Q: The target is a bacterial DRTGG domain-containing protein.

Target sequence: MSLTLAEIKVILNANVLTSKFDANTVIGMAYSADLMSDVLSFSQTDSLLITGLVDKTVVRTAHVANIKAIVFARGKVPNKDTVALADEKNIPLMITNFSKYESCGRLYEKGLRNSYDAK

Starting nanobody: EVQLVESGGGLVQPGGSLRLSCAASGRVSSIDRMAWYRQAPGKGRELVAGILGNGRTFYADSVKGRFTISRDNAKNTLYLQMNSLRPEDTAVYYCAASDDDDDDDDDDDDDYDYYWGQGTLVTVSS

This is the structural model for those sequences.
Amino acid sequence: MSLTLAEIKVILNANVLTSKFDANTVIGMAYSADLMSDVLSFSQTDSLLITGLVDKTVVRTAHVANIKAIVFARGKVPNKDTVALADEKNIPLMITNFSKYESCGRLYEKGLRNSYDAK
Amino acid sequence: EVQLVESGGGLVQPGGSLRLSCAASGRVSSIDRMAWYRQAPGKGRELVAGILGNGRTFYADSVKGRFTISRDNAKNTLYLQMNSLRPEDTAVYYCAASDDDDDDDDDDDDDYDYYWGQGTLVTVSS
Repeated sequence: MSLTLAEIKVILNANVLTSKFDANTVIGMAYSADLMSDVLSFSQTDSLLITGLVDKTVVRTAHVANIKAIVFARGKVPNKDTVALADEKNIPLMITNFSKYESCGRLYEKGLRNSYDAK
Repeated sequence: EVQLVESGGGLVQPGGSLRLSCAASGRVSSIDRMAWYRQAPGKGRELVAGILGNGRTFYADSVKGRFTISRDNAKNTLYLQMNSLRPEDTAVYYCAASDDDDDDDDDDDDDYDYYWGQGTLVTVSS
């Protein structure tokens, strides 16, 4: 099952930080990772990354891994250069006040799974 | 090395206004991003509004149109203008700041530089 970025924003009570944000973008799977090697292992074109990290390296890795969007957990605000890089690479960034665990759980309940692992 | 001191909290009636201030001191030239968080009784701390080093602002949906974040760089002071206050805005409000330390060699993945004030109580009640 897939969700749009607009639906994900509502489910997570998220703030969009990037100026580029196509609300109709379709997300086919989500996963959570805090290690760059794990992020690279889940390189799928329709994926959403949920992470407890908040730095520029996350955006660089997401770009290489073809991750479609990023959610930063626990209300952590990235610096201006991280947001600028995400805009440059056309990767929408959101912040949620929810924890990484709660964020994953809320999306999972709405049917957004890790289809790589589920099949 | 950065100290944050909030002020301006108090008791206000529903529909009223308050202006919170957060004075930053110490190594303030390195501050990139500042934000207001709040914690209501029995609840977790939540992001209310933020301002990035480039001046871009953002707000939680629950406060959009009612709250305005601003920063006076000459005074190193962050403000939160809170209008049309509601009882659900009752909380301790915290100022937070983080530096612009994004040198790849020195500060990869370093979130420990996030500084917090001690909080100021806002009570919205008749």

All structures and binding outcomes here come from computation rather than experiment. What does Y59T in the binder's CDR2 do?

A: Predicted affinity increases. Tyr59 only grazes the target's Asn15, whereas Thr59 hydrogen-bonds to it through its own backbone. The smaller side chain may let the main chain settle closer. This mutant becomes the current lead.

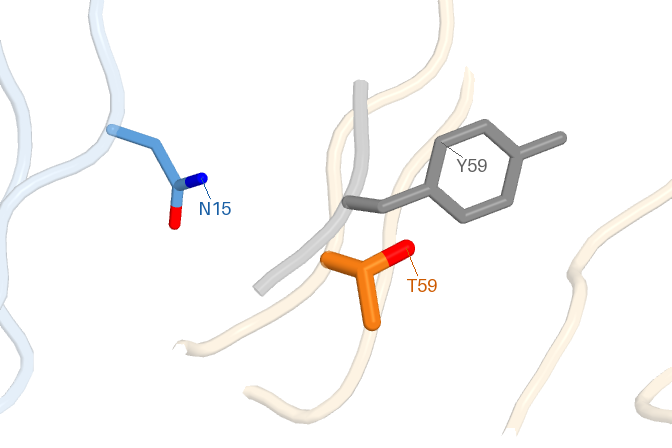
Y59T beside target Asn15, with the old side chain gray, the new one orange and the target blue. These views use one predicted model apiece and draw its polar contacts as dashes; the text counts only contacts that most of the models share.

Q: What about R56L, also in CDR2?

A: Predicted binding is stronger. Arg56 hydrogen-bonds to the backbone of target Val16, Leu17 and Thr18, while Leu56 just brushes Leu17 and Val83. Binder Leu52 and Asn54 also gain contact with target Lys80. Arginine's bonds may not repay the cost of stripping water from a charge near hydrophobic residues. The swap is kept.

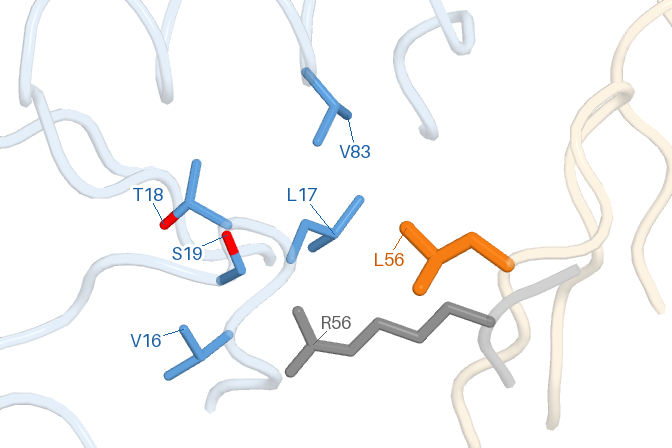
R56L with target Val16, Leu17, Thr18, Ser19 and Val83.

Q: How does D32F in CDR1 fare together with F58P in CDR2?

A: The pair is predicted to be deleterious. Phe32 lacks the aspartate's salt bridge and hydrogen bond to target Lys80. Pro58 still meets target Leu17 and Ile95, but trades Val77 for Asn15. Either swap could be responsible, and neither is kept.

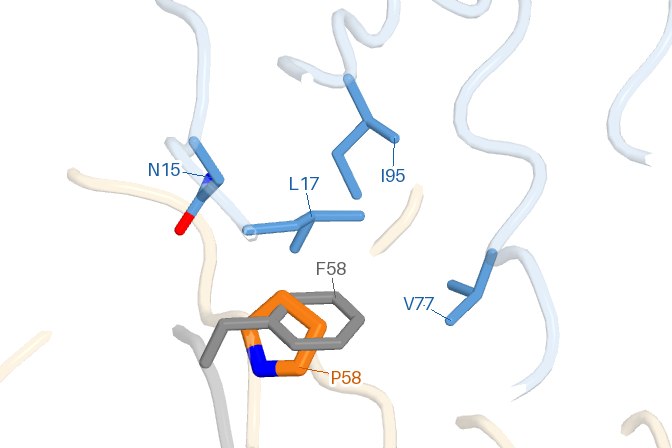
F58P with target Asn15, Leu17, Val77 and Ile95.

Q: And V28T in CDR1?

A: Predicted affinity is essentially unchanged. Neither valine nor the similarly shaped threonine makes lasting contact with the target, and the current lead stays.

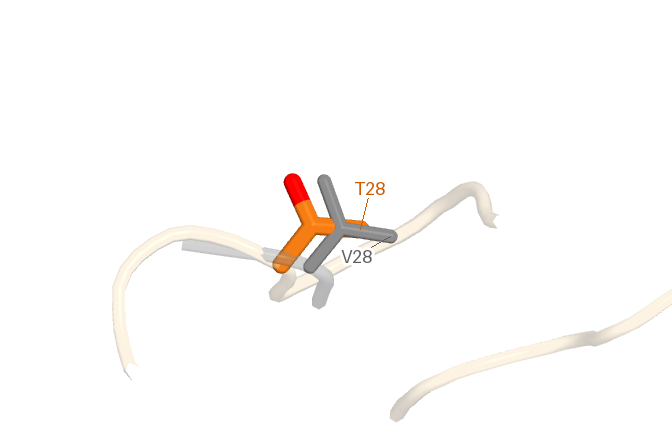
V28T, with no target residue close enough to draw.

Q: What happens with G53A in CDR2?

A: It is predicted to be neutral. Glycine and alanine both only skim target Lys80, so the added methyl group seems to have little to do. Gly53 remains.

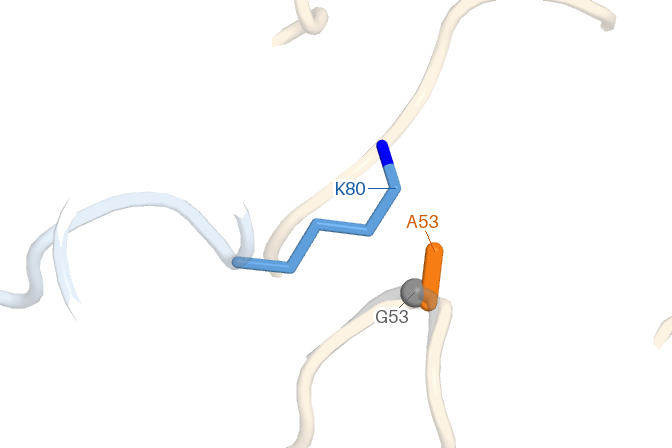
G53A beside target Lys80.

Q: What about combining S30G in CDR1 with S98G in CDR3?

A: Predicted affinity increases, and this mutant becomes the current lead. Neither position holds the target before or after, so direct contacts don't explain the gain. Elsewhere, binder Asp32, Leu56 and Phe58 settle against target Lys80, Leu17 and Asn15, respectively, while other contacts fade, including binder Asp61's salt bridge to target Lys9. Glycine's flexibility may let the loops adjust, but neither swap can be credited alone.

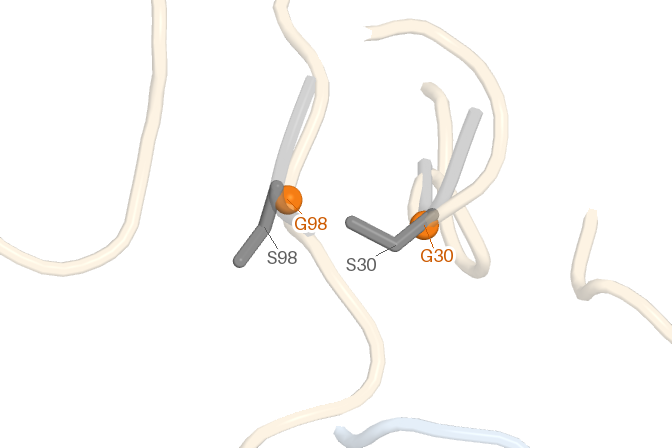
S30G and S98G, with no target residue close enough to draw.

Q: What does R33Y in CDR1 do?

A: Predicted binding is much weaker. Like arginine, Tyr33 hydrogen-bonds to the backbone of target Val77 and lies against Val77 and Asn79, and it even adds Pro78. Those contacts don't account for the drop. Binder Asp100 does come near target Asp81, so repulsion may contribute. Arg33 stays.

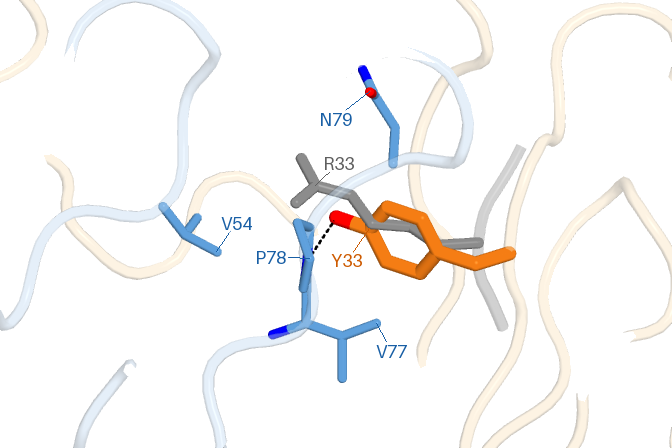
R33Y with target Val54, Val77, Pro78 and Asn79.

Q: How does V28T behave now that the current lead carries the two glycines?

A: Again it is predicted to be neutral. Binder Tyr112 picks up contact with target Val54, but position 28 itself still has no steady partner. The swap is left out.

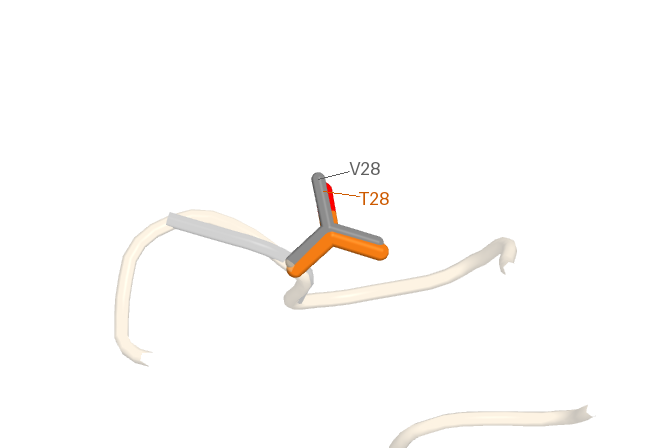
V28T, with no target residue near enough to show.

Q: And R33L?

A: Predicted affinity decreases. Leu33 still rests on target Val77, but its side chain cannot hydrogen-bond, and it loses Asn79. The binder also shifts on the target, and its Asp32 gives up the salt bridge to target Lys80. That wider disturbance may be part of the cost. The current lead stands.

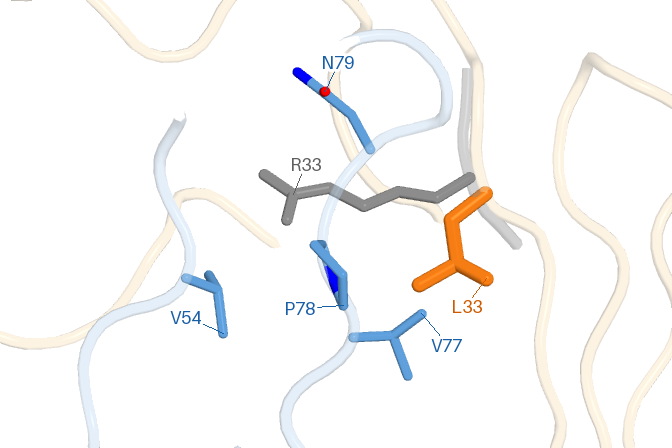
R33L with target Val54, Val77, Pro78 and Asn79.

Q: What comes of F58W?

A: This mutant is predicted to bind more weakly and is dropped. Phe58 spans target Asn15, Leu17, Val77 and Ile95, while Trp58 keeps only Leu17 and Val77. Binder Leu56 also slips off target Leu17. The larger ring probably fits this mostly hydrophobic patch less well.

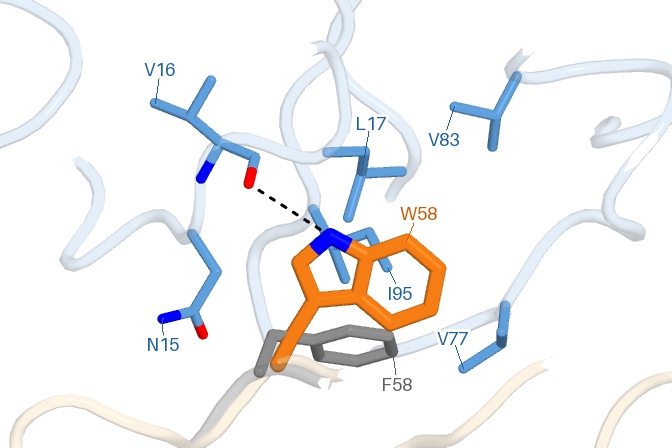
F58W among target residues including Asn15, Leu17, Val77 and Ile95.

Q: What about L56N?

A: It is predicted to be deleterious. Leu56 leans on target Leu17, but Asn56 finds no stable contact, and binder Leu52 and Asn54 let go of target Lys80. Since leucine also outperforms arginine, this spot appears to prefer a nonpolar side chain. Leu56 is retained.

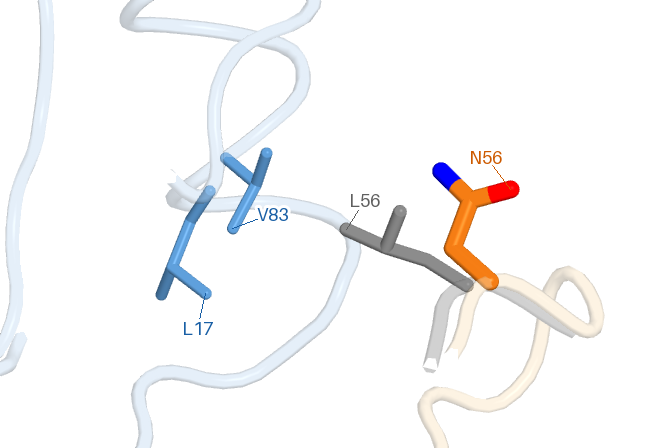
L56N with target Leu17 and Val83.

Q: How does R33S fare?

A: Predicted affinity holds about level. Ser33 only grazes target Val77 and Pro78, and the hydrogen bond to Val77 is gone, so arginine's contacts seem dispensable. The trouble with tyrosine and leucine may therefore lie in adding hydrophobic bulk here. The current lead keeps Arg33.

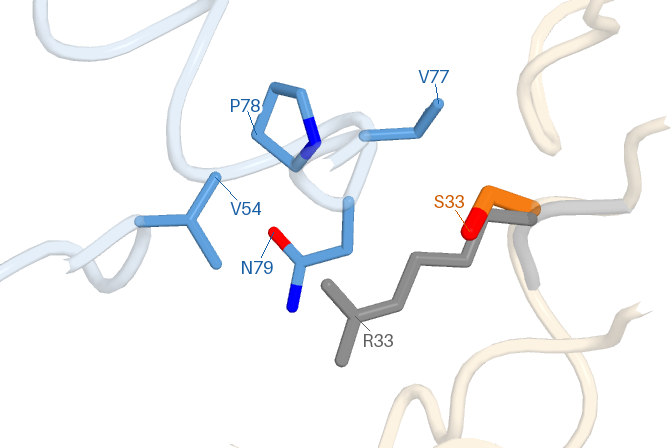
R33S with target Val54, Val77, Pro78 and Asn79.

Q: And D32Y, next door?

A: Predicted binding is weaker. Asp32 nestles against target Asn79 and Lys80, pairing with the lysine's charge and hydrogen-bonding to its backbone. Tyr32 merely lies against Lys80. The binder repositions and its Asp100 takes over the backbone bond, which apparently does not make up the loss. The swap is discarded.

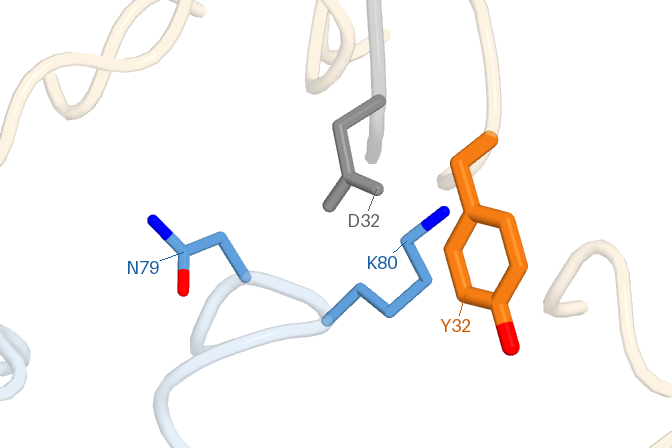
D32Y beside target Asn79 and Lys80.

Q: What does D32T do?

A: Predicted affinity decreases sharply. Thr32 sustains none of the aspartate's contacts with target Asn79 and Lys80. Being small and polar seems insufficient, and together with the aromatic swaps this suggests that the carboxylate matters. Asp32 stays.

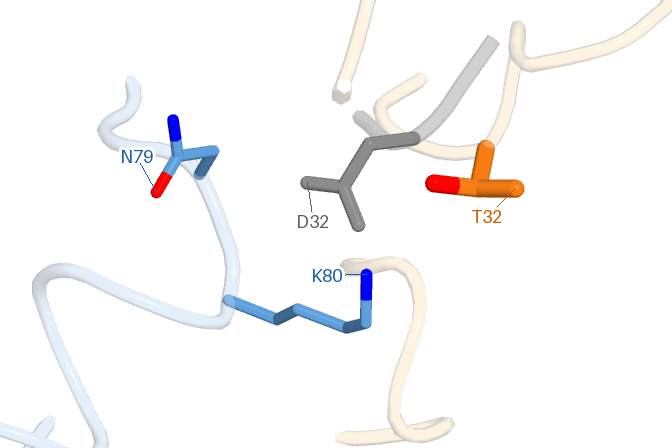
D32T beside target Asn79 and Lys80.

Q: What about F58H together with Y114T in CDR3?

A: The pair is predicted to be strongly deleterious. His58 retains target Leu17, Val77 and Ile95 but loses Asn15. Thr114 forfeits the tyrosine's hydrogen bond to the backbone of target Val77. This mutant cannot separate the two effects, and neither swap is carried forward.

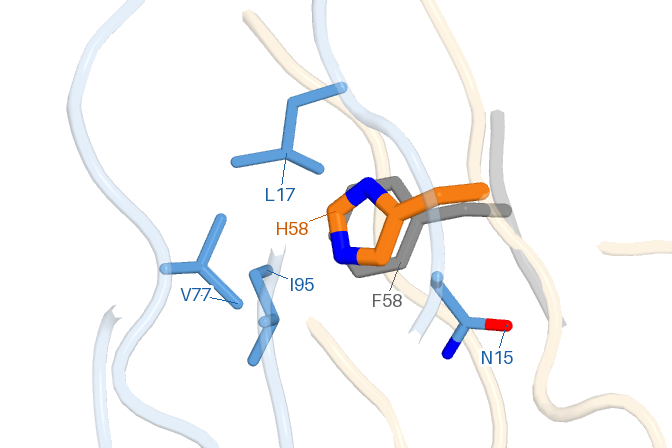
F58H with target Asn15, Leu17, Val77 and Ile95.

Q: And F58H alone?

A: Predicted binding is again much weaker, so this swap suffices for a large loss. His58 reaches the same hydrophobic target residues as phenylalanine, though it misses Asn15 and binder Leu56 leaves target Leu17. A smaller, more polar ring is probably a poor partner for that greasy surface. Phe58 remains.

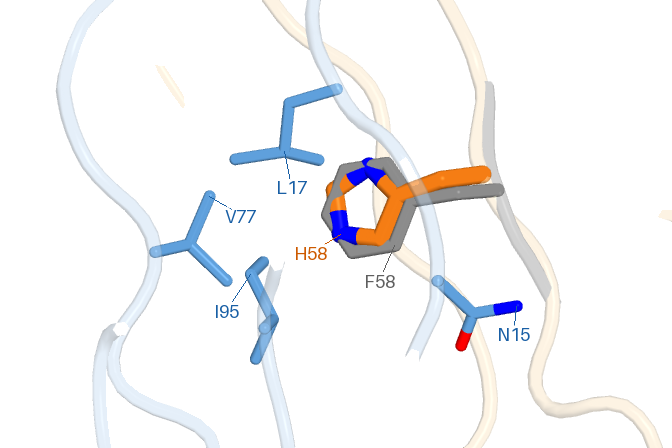
F58H alone, with target Asn15, Leu17, Val77 and Ile95.

Q: How does Y114F turn out?

A: It is predicted to be neutral. Without the hydroxyl, Phe114 loses the hydrogen bond to target Val77 and only brushes that residue. The bond thus appears to be worth little, at least while the ring remains. The current lead is unchanged.

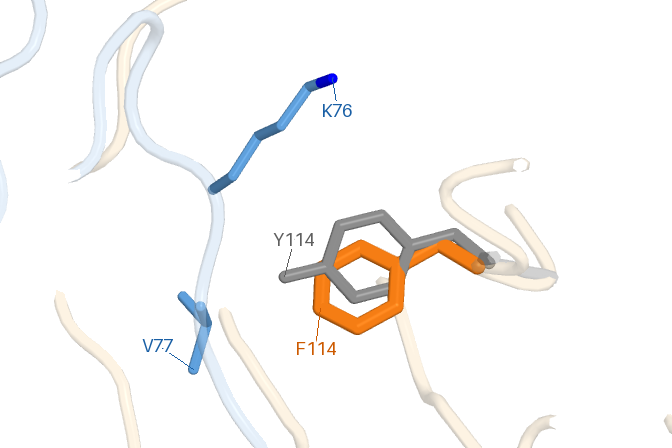
Y114F beside target Lys76 and Val77.

Q: What about L52Y in CDR2?

A: Predicted affinity stays about the same. Leu52 touches target Lys80, and Tyr52 adds contact with Val77 and a hydrogen bond to the backbone of Pro78. However, the binder shifts, and its Asp32 loses the salt bridge to target Lys80. Gains and losses plausibly cancel, and the swap is not adopted.

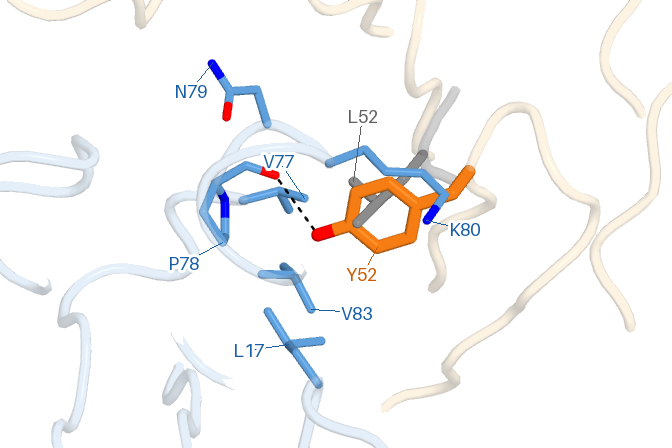
L52Y among target residues including Val77, Pro78 and Lys80.

Q: Which design comes out best overall?

A: It is the mutant carrying Y59T, R56L, S30G and S98G. Its predicted binding is much stronger than the starting nanobody's, and its interface is modelled with confidence.

Final sequence: EVQLVESGGGLVQPGGSLRLSCAASGRVSGIDRMAWYRQAPGKGRELVAGILGNGLTFTADSVKGRFTISRDNAKNTLYLQMNSLRPEDTAVYYCAAGDDDDDDDDDDDDDYDYYWGQGTLVTVSS

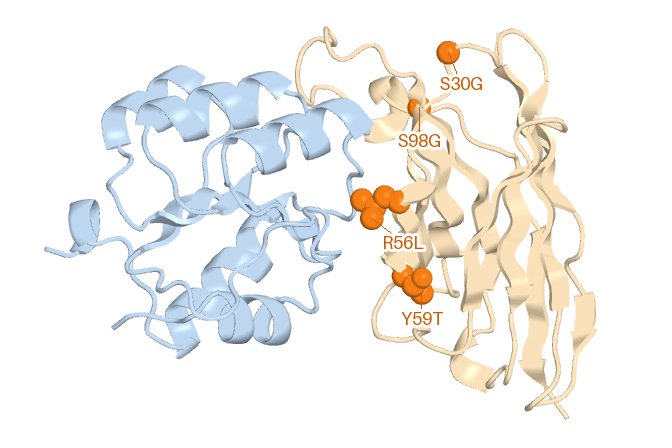
The final complex, with the target pale blue, the binder pale orange and side chains that differ from the start as orange spheres.

Q: What does this target want from a binder?

A: The predictions favor two anchors. One is hydrophobic: binder Phe58 covers target Leu17, Val77 and Ile95, with nonpolar Leu56 alongside and Thr59 bonding through its backbone to target Asn15. The other is charged: binder Asp32 engages both the side chain and the backbone of target Lys80. Glycines at binder positions 30 and 98 are favored as a pair, despite making no steady contact.

On the binder, the predictions argue against histidine or tryptophan at 58, arginine or asparagine at 56, tyrosine or threonine at 32, and tyrosine or leucine at 33, where arginine and serine both serve. They also give little reason to chase every hydrogen bond, since those from binder Arg33 and Tyr114 can each be lost with predicted affinity about unchanged.